Student: The target is a FadR/GntR family transcriptional regulator from Bacillaceae: ALLMKKEDVKQLLEVRKLLEIGVASLAAEKRTEADLERIQDALKEMGSIEADGELGEKADFAFHLALADASQNELLKHLMNHVSSLLLDTMRDTRKIWLFSKKTSVQRLYEEHERIYNAVAAGNGAQAEAAMLAHLTNVEDVLSGYFEENVQ

The starting design is a minibinder of 66 residues: MKKITKKDLREFREALETAVKAYPKDPNSPEAKKALATIHKTLVKNGVSSKMAKSIVSLAVEELKQ

A model of the two together, with the target as the first chain:
Amino acid sequence: ALLMKKEDVKQLLEVRKLLEIGVASLAAEKRTEADLERIQDALKEMGSIEADGELGEKADFAFHLALADASQNELLKHLMNHVSSLLLDTMRDTRKIWLFSKKTSVQRLYEEHERIYNAVAAGNGAQAEAAMLAHLTNVEDVLSGYFEENVQ
Amino acid sequence: MKKITKKDLREFREALETAVKAYPKDPNSPEAKKALATIHKTLVKNGVSSKMAKSIVSLAVEELKQ
Repeated sequence: ALLMKKEDVKQLLEVRKLLEIGVASLAAEKRTEADLERIQDALKEMGSIEADGELGEKADFAFHLALADASQNELLKHLMNHVSSLLLDTMRDTRKIWLFSKKTSVQRLYEEHERIYNAVAAGNGAQAEAAMLAHLTNVEDVLSGYFEENVQ
Repeated sequence: MKKITKKDLREFREALETAVKAYPKDPNSPEAKKALATIHKTLVKNGVSSKMAKSIVSLAVEELKQ
């Protein structure tokens, strides 16, 4: 069952977008080598995950939480943890409806996260911002299209 | 409807950094208050309801108190 309204999910995604773009920029600037290893580990988990979804969603959130750690800002990490927890519950409840109808989107999501990782590893804040914004825009497009078809 | 601007992103990031530095020193300082207000305002400007923005700011305050 859905735990949140469509409007609440859209608003949480806007919050996530603002937080995540700041995270990507700061992570590119401030990450340590240990931070990069944790981000890469999460990315590898995403590449090994079956399309049926629960481990994929957790690996996705772990990737973004590892980026938040790399930003060196405890407030960003805390807010990201909270927003991710709220979205995880919602996505877990709706995963049968939208995640598993998009087999090619699993591969695209991996590639989008790989581009974010490469920018952060290069220390390129502007590139990391652009890659994160592009990723989150694609996520919004998929979710908006799916909600229009399946919630009405 | 509004697109997120580079200015809004910069202000939001700076407010988060300012809150981390200023709030533990003095929660009632003008700097801490302005930082929290900027977080709220930027969320609302970018399509987040006032109710959700208040919730996010409350979470930020709880973290800053630790």

How does it sit on the target?

Tutor: The structures are computed, as is every verdict on whether binding rises, falls or holds; nothing is measured. The binder's three helices cover a largely hydrophobic, helical surface. In helix 1, L9, F12 and L16 rest on target I21, L18, L19, L75 and L76, while R13 hydrogen-bonds to target S25. Binder L43, V48 and I56 gather around target V15. Binder S49 and M52 meet target Q11, and helix 3 continues past target H78 and H82. This design is our first reference, the best so far, on which replacements are made.

Student: Should F12->L + K33->D + M52->D + S55->T go into affinity maturation?

Tutor: No; it is predicted to undermine binding severely. L12 in the binder keeps target L18 but misses target L19. D52 only grazes target Q11, and S49 loses its hydrogen bonds there. Positions 33 and 55 make no lasting contact either way. Lost hydrophobic packing is a likely cause.

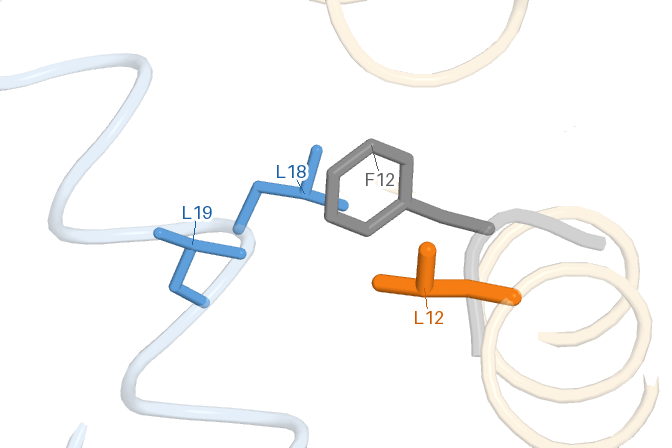
F12->L beside target L18 and L19, with the old side chain gray, the new one orange and target residues blue. In every panel, a dashed line is a polar contact in that particular model; the text follows the consensus of the predictions, so the two can differ.

Student: Does I4->L + R13->V + V48->F + L64->K leave binding unchanged?

Tutor: No, predicted binding drops sharply, and the binder cannot be placed reliably. In the reference, I4 lies against target K17 and L18, R13 against target S25 and L26, and V48 against target V15. Valine cannot supply arginine's side-chain hydrogen bond, but any of the four replacements could contribute.

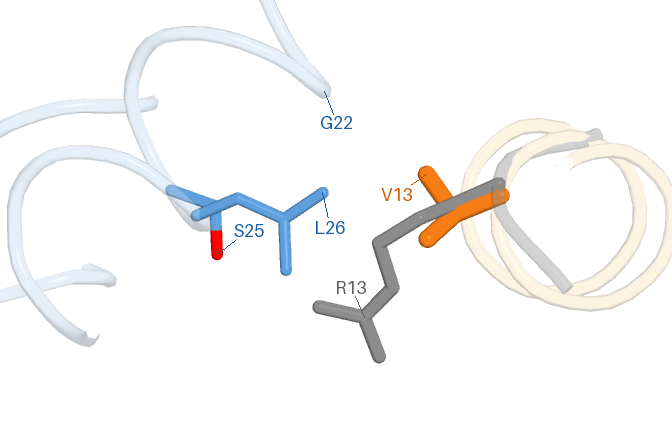
R13->V laid onto the earlier pose, near target G22, S25 and L26.

Student: Say what M52->T does to the interaction.

Tutor: It loosens the modelled interaction. Methionine reaches from helix 3 to target Q11 and L12, whereas threonine just brushes target Q11. The shorter, more polar side chain probably cannot cover that patch.

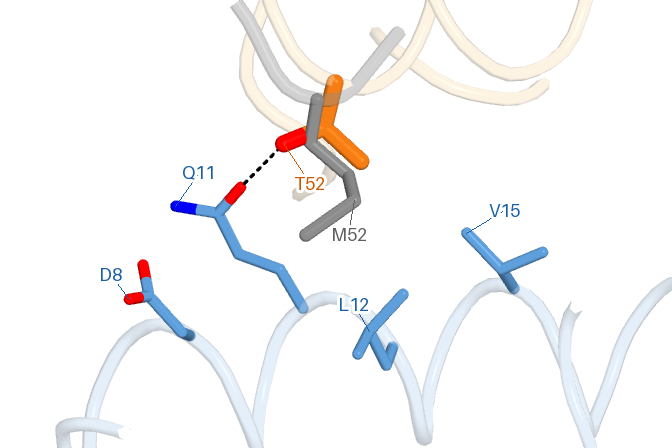
M52->T with target D8, Q11, L12 and V15.

Student: Should V48->H + I56->M + L59->T + E63->T be carried forward?

Tutor: No; computed binding is much weaker. H48 still meets target V15, but M56 leaves it for target L79, H82 and V83, and L43 loses it too. T59 trades target H82 for H78, and T63 lacks glutamate's hydrogen bond to target H78. Thinner packing around target V15 may be part of the cost.

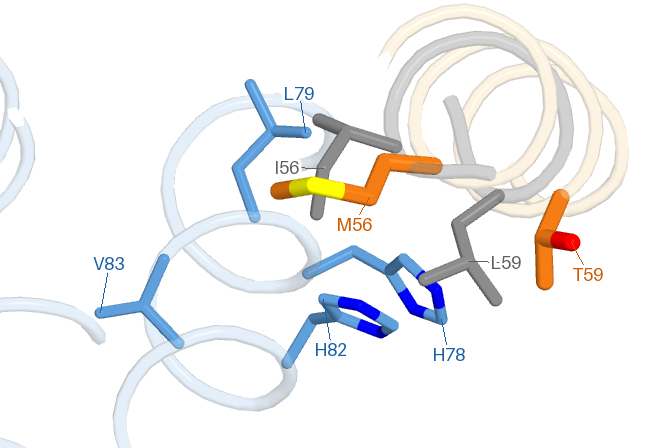
I56->M + L59->T near target H78, L79, H82 and V83, with the old binder laid onto the new pose.

Student: Is binding unchanged by M1->Q + L9->A + L59->A + A60->G?

Tutor: No, predicted binding goes up, and this becomes the reference. A9 and A59 still touch target I21 and H82, respectively. G60 only skims target L75 and L79, where alanine packed, and Q1 grazes target E14. R13 loses its hydrogen bond to target S25. Smaller side chains may let the helices settle better, though these contacts do not clearly explain the gain.

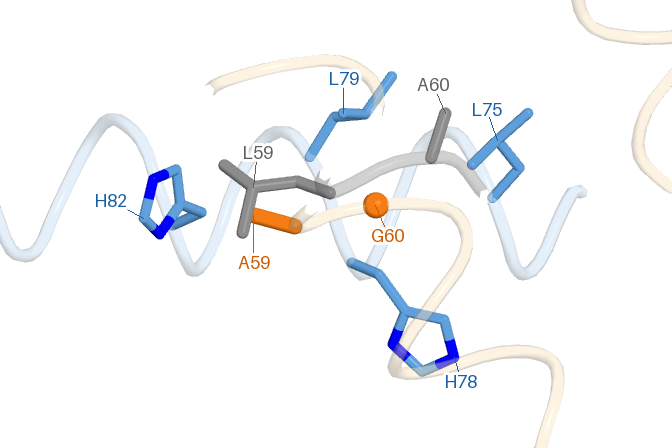
A60->G + L59->A facing target L75, H78, L79 and H82.

Student: What does I4->V + L16->A + M52->L + I56->L do to the interaction?

Tutor: Nothing notable; the modelled interaction holds, and the reference stays. V4 adds target E14, A16 moves from target L75 to L76, and L56 adds target L79. Meanwhile L52 keeps target Q11 but gives up target D8 and L12. Gains and losses may cancel.

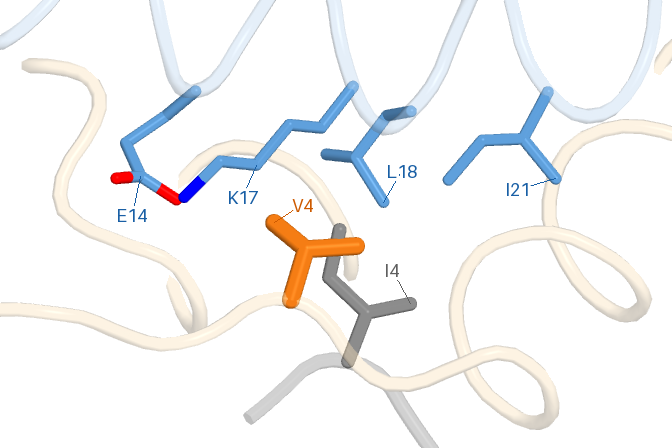
I4->V with target E14, K17, L18 and I21.

Student: Does V61->W belong in affinity maturation?

Tutor: No; it is expected to damage binding badly. V61, in helix 3, scarcely reaches target L75, and tryptophan finds no stable contact. Binder L16 and V20 lose target N73, and binder E17 loses its salt bridge to target K30. The large ring may disturb how the binder's own helices fit together.

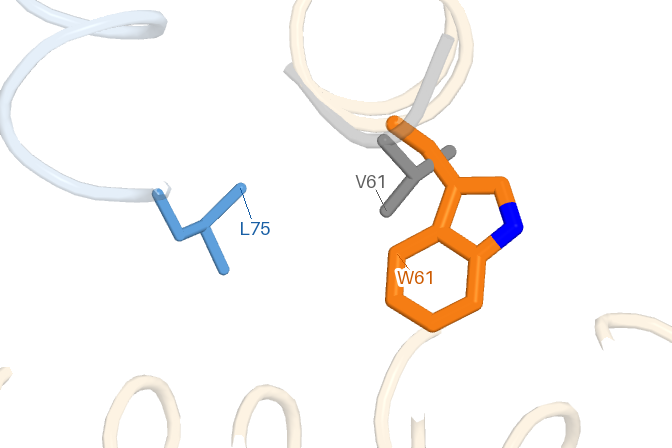
V61->W near target L75.

Student: Does Q1->D + I4->F + L43->R + E63->D leave binding as it is?

Tutor: No, computed binding falls steeply. F4 gains target I21 and L133, and D63 hydrogen-bonds to target H78, but D1 makes no steady contact, R43 loses target V15, and the binder shifts. A charge at position 43 plausibly suits that hydrophobic cluster poorly, although this trial does not isolate it.

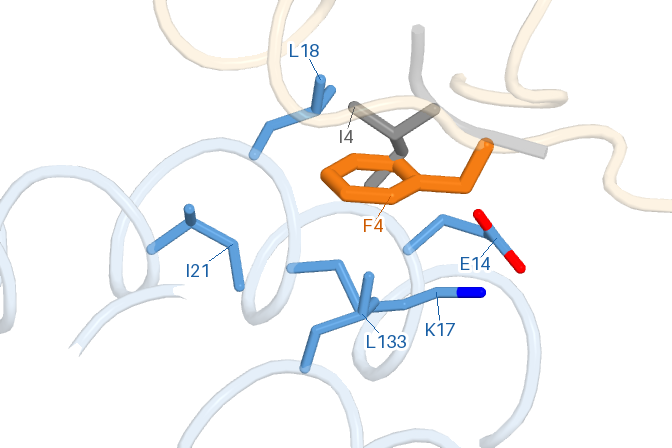
I4->F among target E14, K17, L18, I21 and L133.

Student: Tell me how I56->W affects the interaction.

Tutor: It greatly loosens the predicted interaction. Tryptophan keeps target V15 and adds target H82, V83 and L86, with a hydrogen bond to the histidine. Yet A9, V20 and L43 lose target I21, E74 and V15, respectively. The ring probably acts as a wedge, gaining local contacts at the expense of the wider fit.

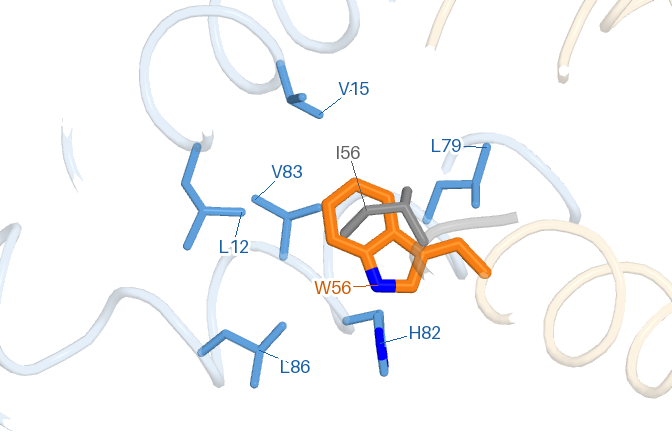
I56->W with target V15, H82, V83 and L86.

Student: Should F12->L + V20->I + E63->D + L64->N go forward?

Tutor: No; predicted binding is far poorer, with no dependable placement. In the reference, F12 covers target L18 and L19, while V20, E63 and L64 together cover target N73, E74, L75 and H78. Both trials containing F12->L fare badly, which suggests the ring matters without proving it.

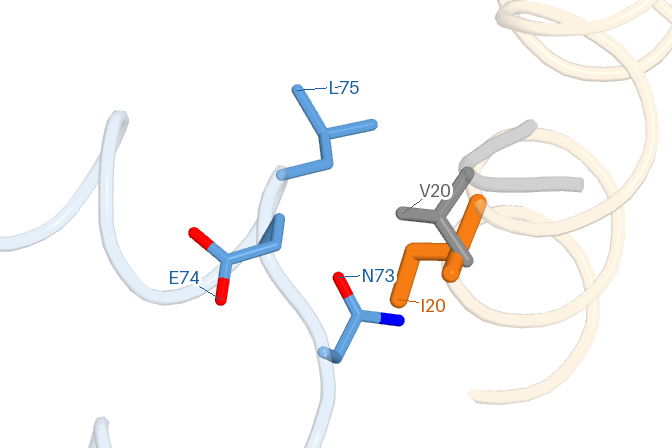
V20->I laid onto the earlier pose, beside target N73, E74 and L75.

Student: Does binding stay the same with I4->M + L43->I + M52->Q + I56->F?

Tutor: No, modelled binding goes down a long way. M4 adds target I21, and F56 spreads onto target L19, L79, H82 and V83. However, I43 hardly reaches target V15, Q52 only brushes target D8 and Q11, and helix 1 loses contacts with target N73. This fits the earlier costs of replacing M52 and putting a ring at position 56.

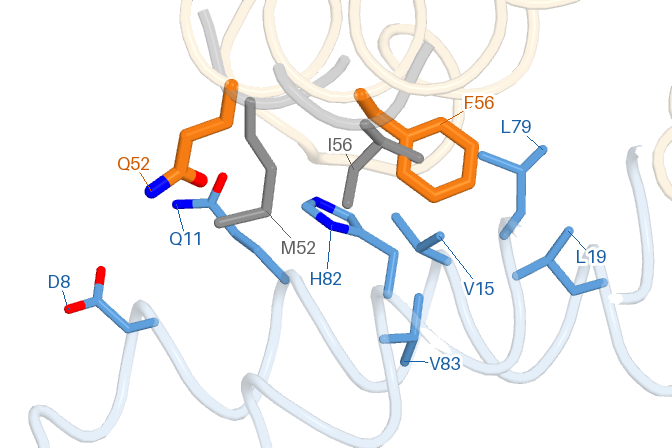
I56->F + M52->Q with target D8, Q11, V15, L19, L79, H82 and V83.

Student: Say what L16->S + I39->T + A59->I + E63->R does to the interaction.

Tutor: It loosens the computed interaction. S16 touches target L76 but loses target L75 and the backbone hydrogen bond to target N73. T39 loses a faint contact with target L75. I59 adds target H78 and R63 adds target E74, while V20 and L64 let go of that glutamate. A polar serine among leucines, or renewed bulk at position 59, could be responsible.

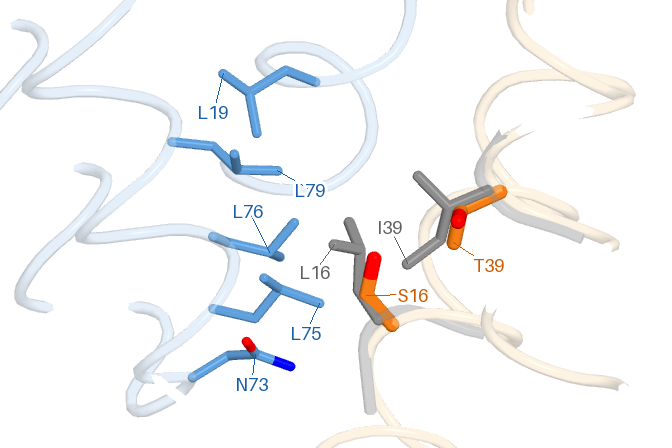
L16->S + I39->T near target L19, N73, L75, L76 and L79.

Student: Should L16->A alone go into affinity maturation?

Tutor: Yes; it is predicted to boost binding, and it joins the reference. Alanine keeps the backbone bond to target N73 and rests on target L76 instead of L75. F12 gains target L79, and R13 gains target G22 and S25, though binder E17 loses its salt bridge. A small nonpolar residue seems to seat helix 1 better. Its companions in the earlier combination may have masked the benefit.

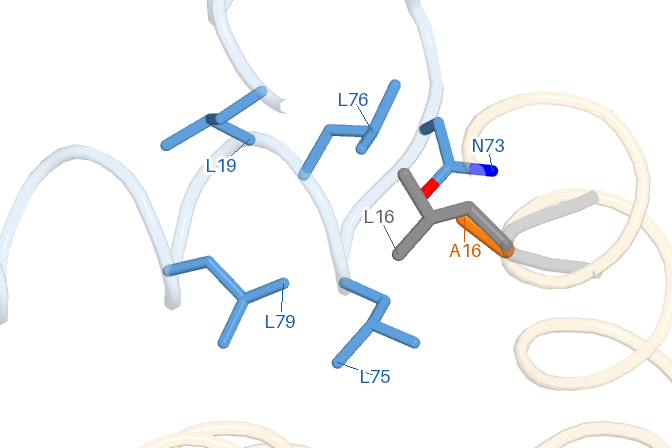
L16->A with target L19, N73, L75, L76 and L79.

Student: Does I56->L leave binding unchanged?

Tutor: Yes, predicted binding is about the same, so the reference keeps I56. Both side chains lie against target V15, and their matching size and hydrophobicity probably make them interchangeable here.

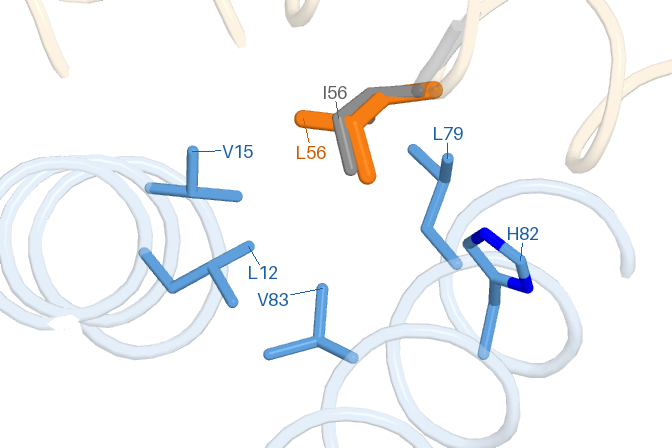
I56->L with target L12, V15, L79, H82 and V83.

Student: What does K6->I + V20->A + T42->V + L43->M do to the interaction?

Tutor: It tightens the modelled interaction, and all four enter the reference. Where K6 only grazes target E129, I6 nestles against target I21, E129 and L133. V42 and M43 keep target L18 and V15, A20 draws back from target N73, E74 and L75, and R13 gains a salt bridge to target E29. Extending helix 1's hydrophobic face is a plausible reason, but the credit belongs to the group.

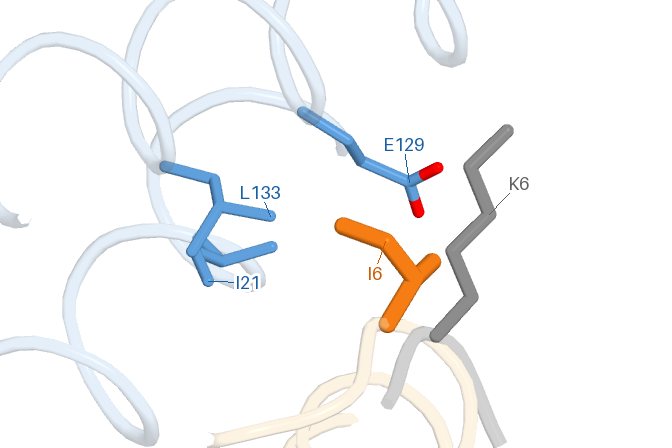
K6->I beside target I21, E129 and L133.

Student: On this reference, should I56->L go into affinity maturation?

Tutor: It is optional; computed binding seems unaffected, and I56 stays. Leucine touches target L12 as well as V15, and F12 gains target L76, but the extra contacts bring no evident benefit.

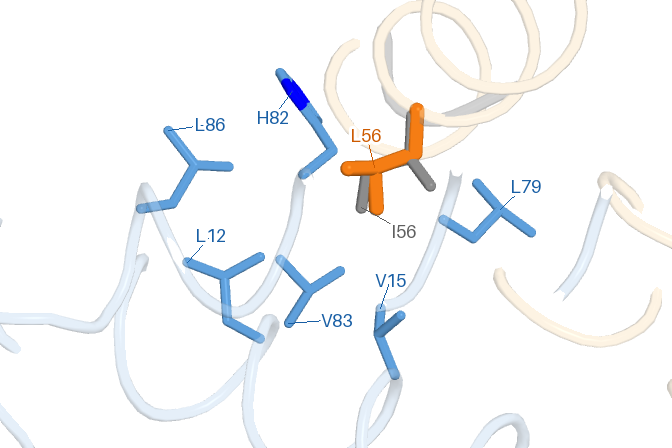
I56->L among target L12, V15, L79, H82, V83 and L86.

Student: Is binding unchanged by I56->T?

Tutor: Yes, it is expected to stay about level, and the reference stands. Threonine only skims target V15, L79 and H82, so isoleucine's firm contact with target V15 appears dispensable here. The position seems to tolerate shrinking better than growing.

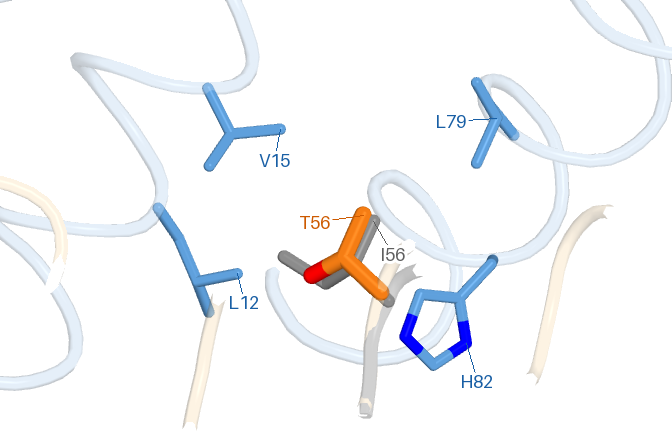
I56->T with target L12, V15, L79 and H82.

Student: Which design is best overall?

Tutor: The current reference, predicted to bind far better than the start. It carries M1->Q + K6->I + L9->A + L16->A + V20->A + T42->V + L43->M + L59->A + A60->G.

Its sequence is: QKKITIKDAREFREAAETAAKAYPKDPNSPEAKKALATIHKVMVKNGVSSKMAKSIVSAGVEELKQ

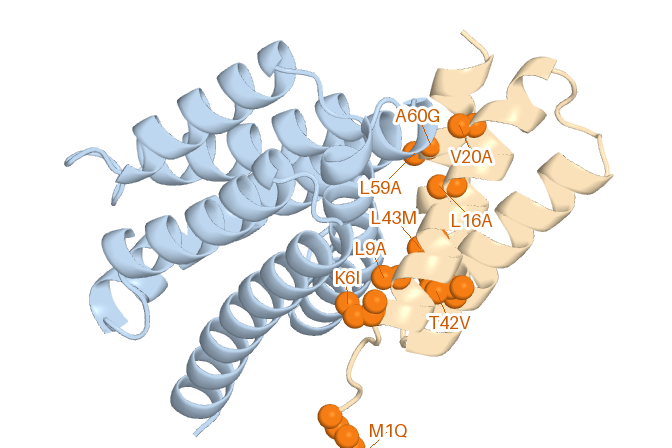
The whole final complex, with the target pale blue, the binder pale orange and side chains that differ from the start as orange spheres.

Student: What does this target want from a binder?

Tutor: The predictions favor a close-fitting hydrophobic face with small residues at several contact points. Along helix 1, that means I6 and A9 against target I21, the F12 ring over target L18, L19 and L79, and alanine at position 16 by target N73 and L76. Only L16->A shows a gain on its own; the small residues at 9, 20, 59 and 60 succeed within groups.

They also favor nonpolar side chains at 42, 43 and 48 around target L18 and V15, and methionine at 52 across target D8, Q11 and L12. Polar contacts border this face: R10 with target E129, R13 with target S25 and E29, and S49 with target Q11. Position 56 accepts isoleucine, leucine or threonine.

The clearest things to avoid are tryptophan at 56 or 61 and threonine at 52. Combined trials also caution against losing F12 or R13, or placing a charge at 43 or 52. A larger side chain can add contacts of its own while the predicted fit as a whole gets worse.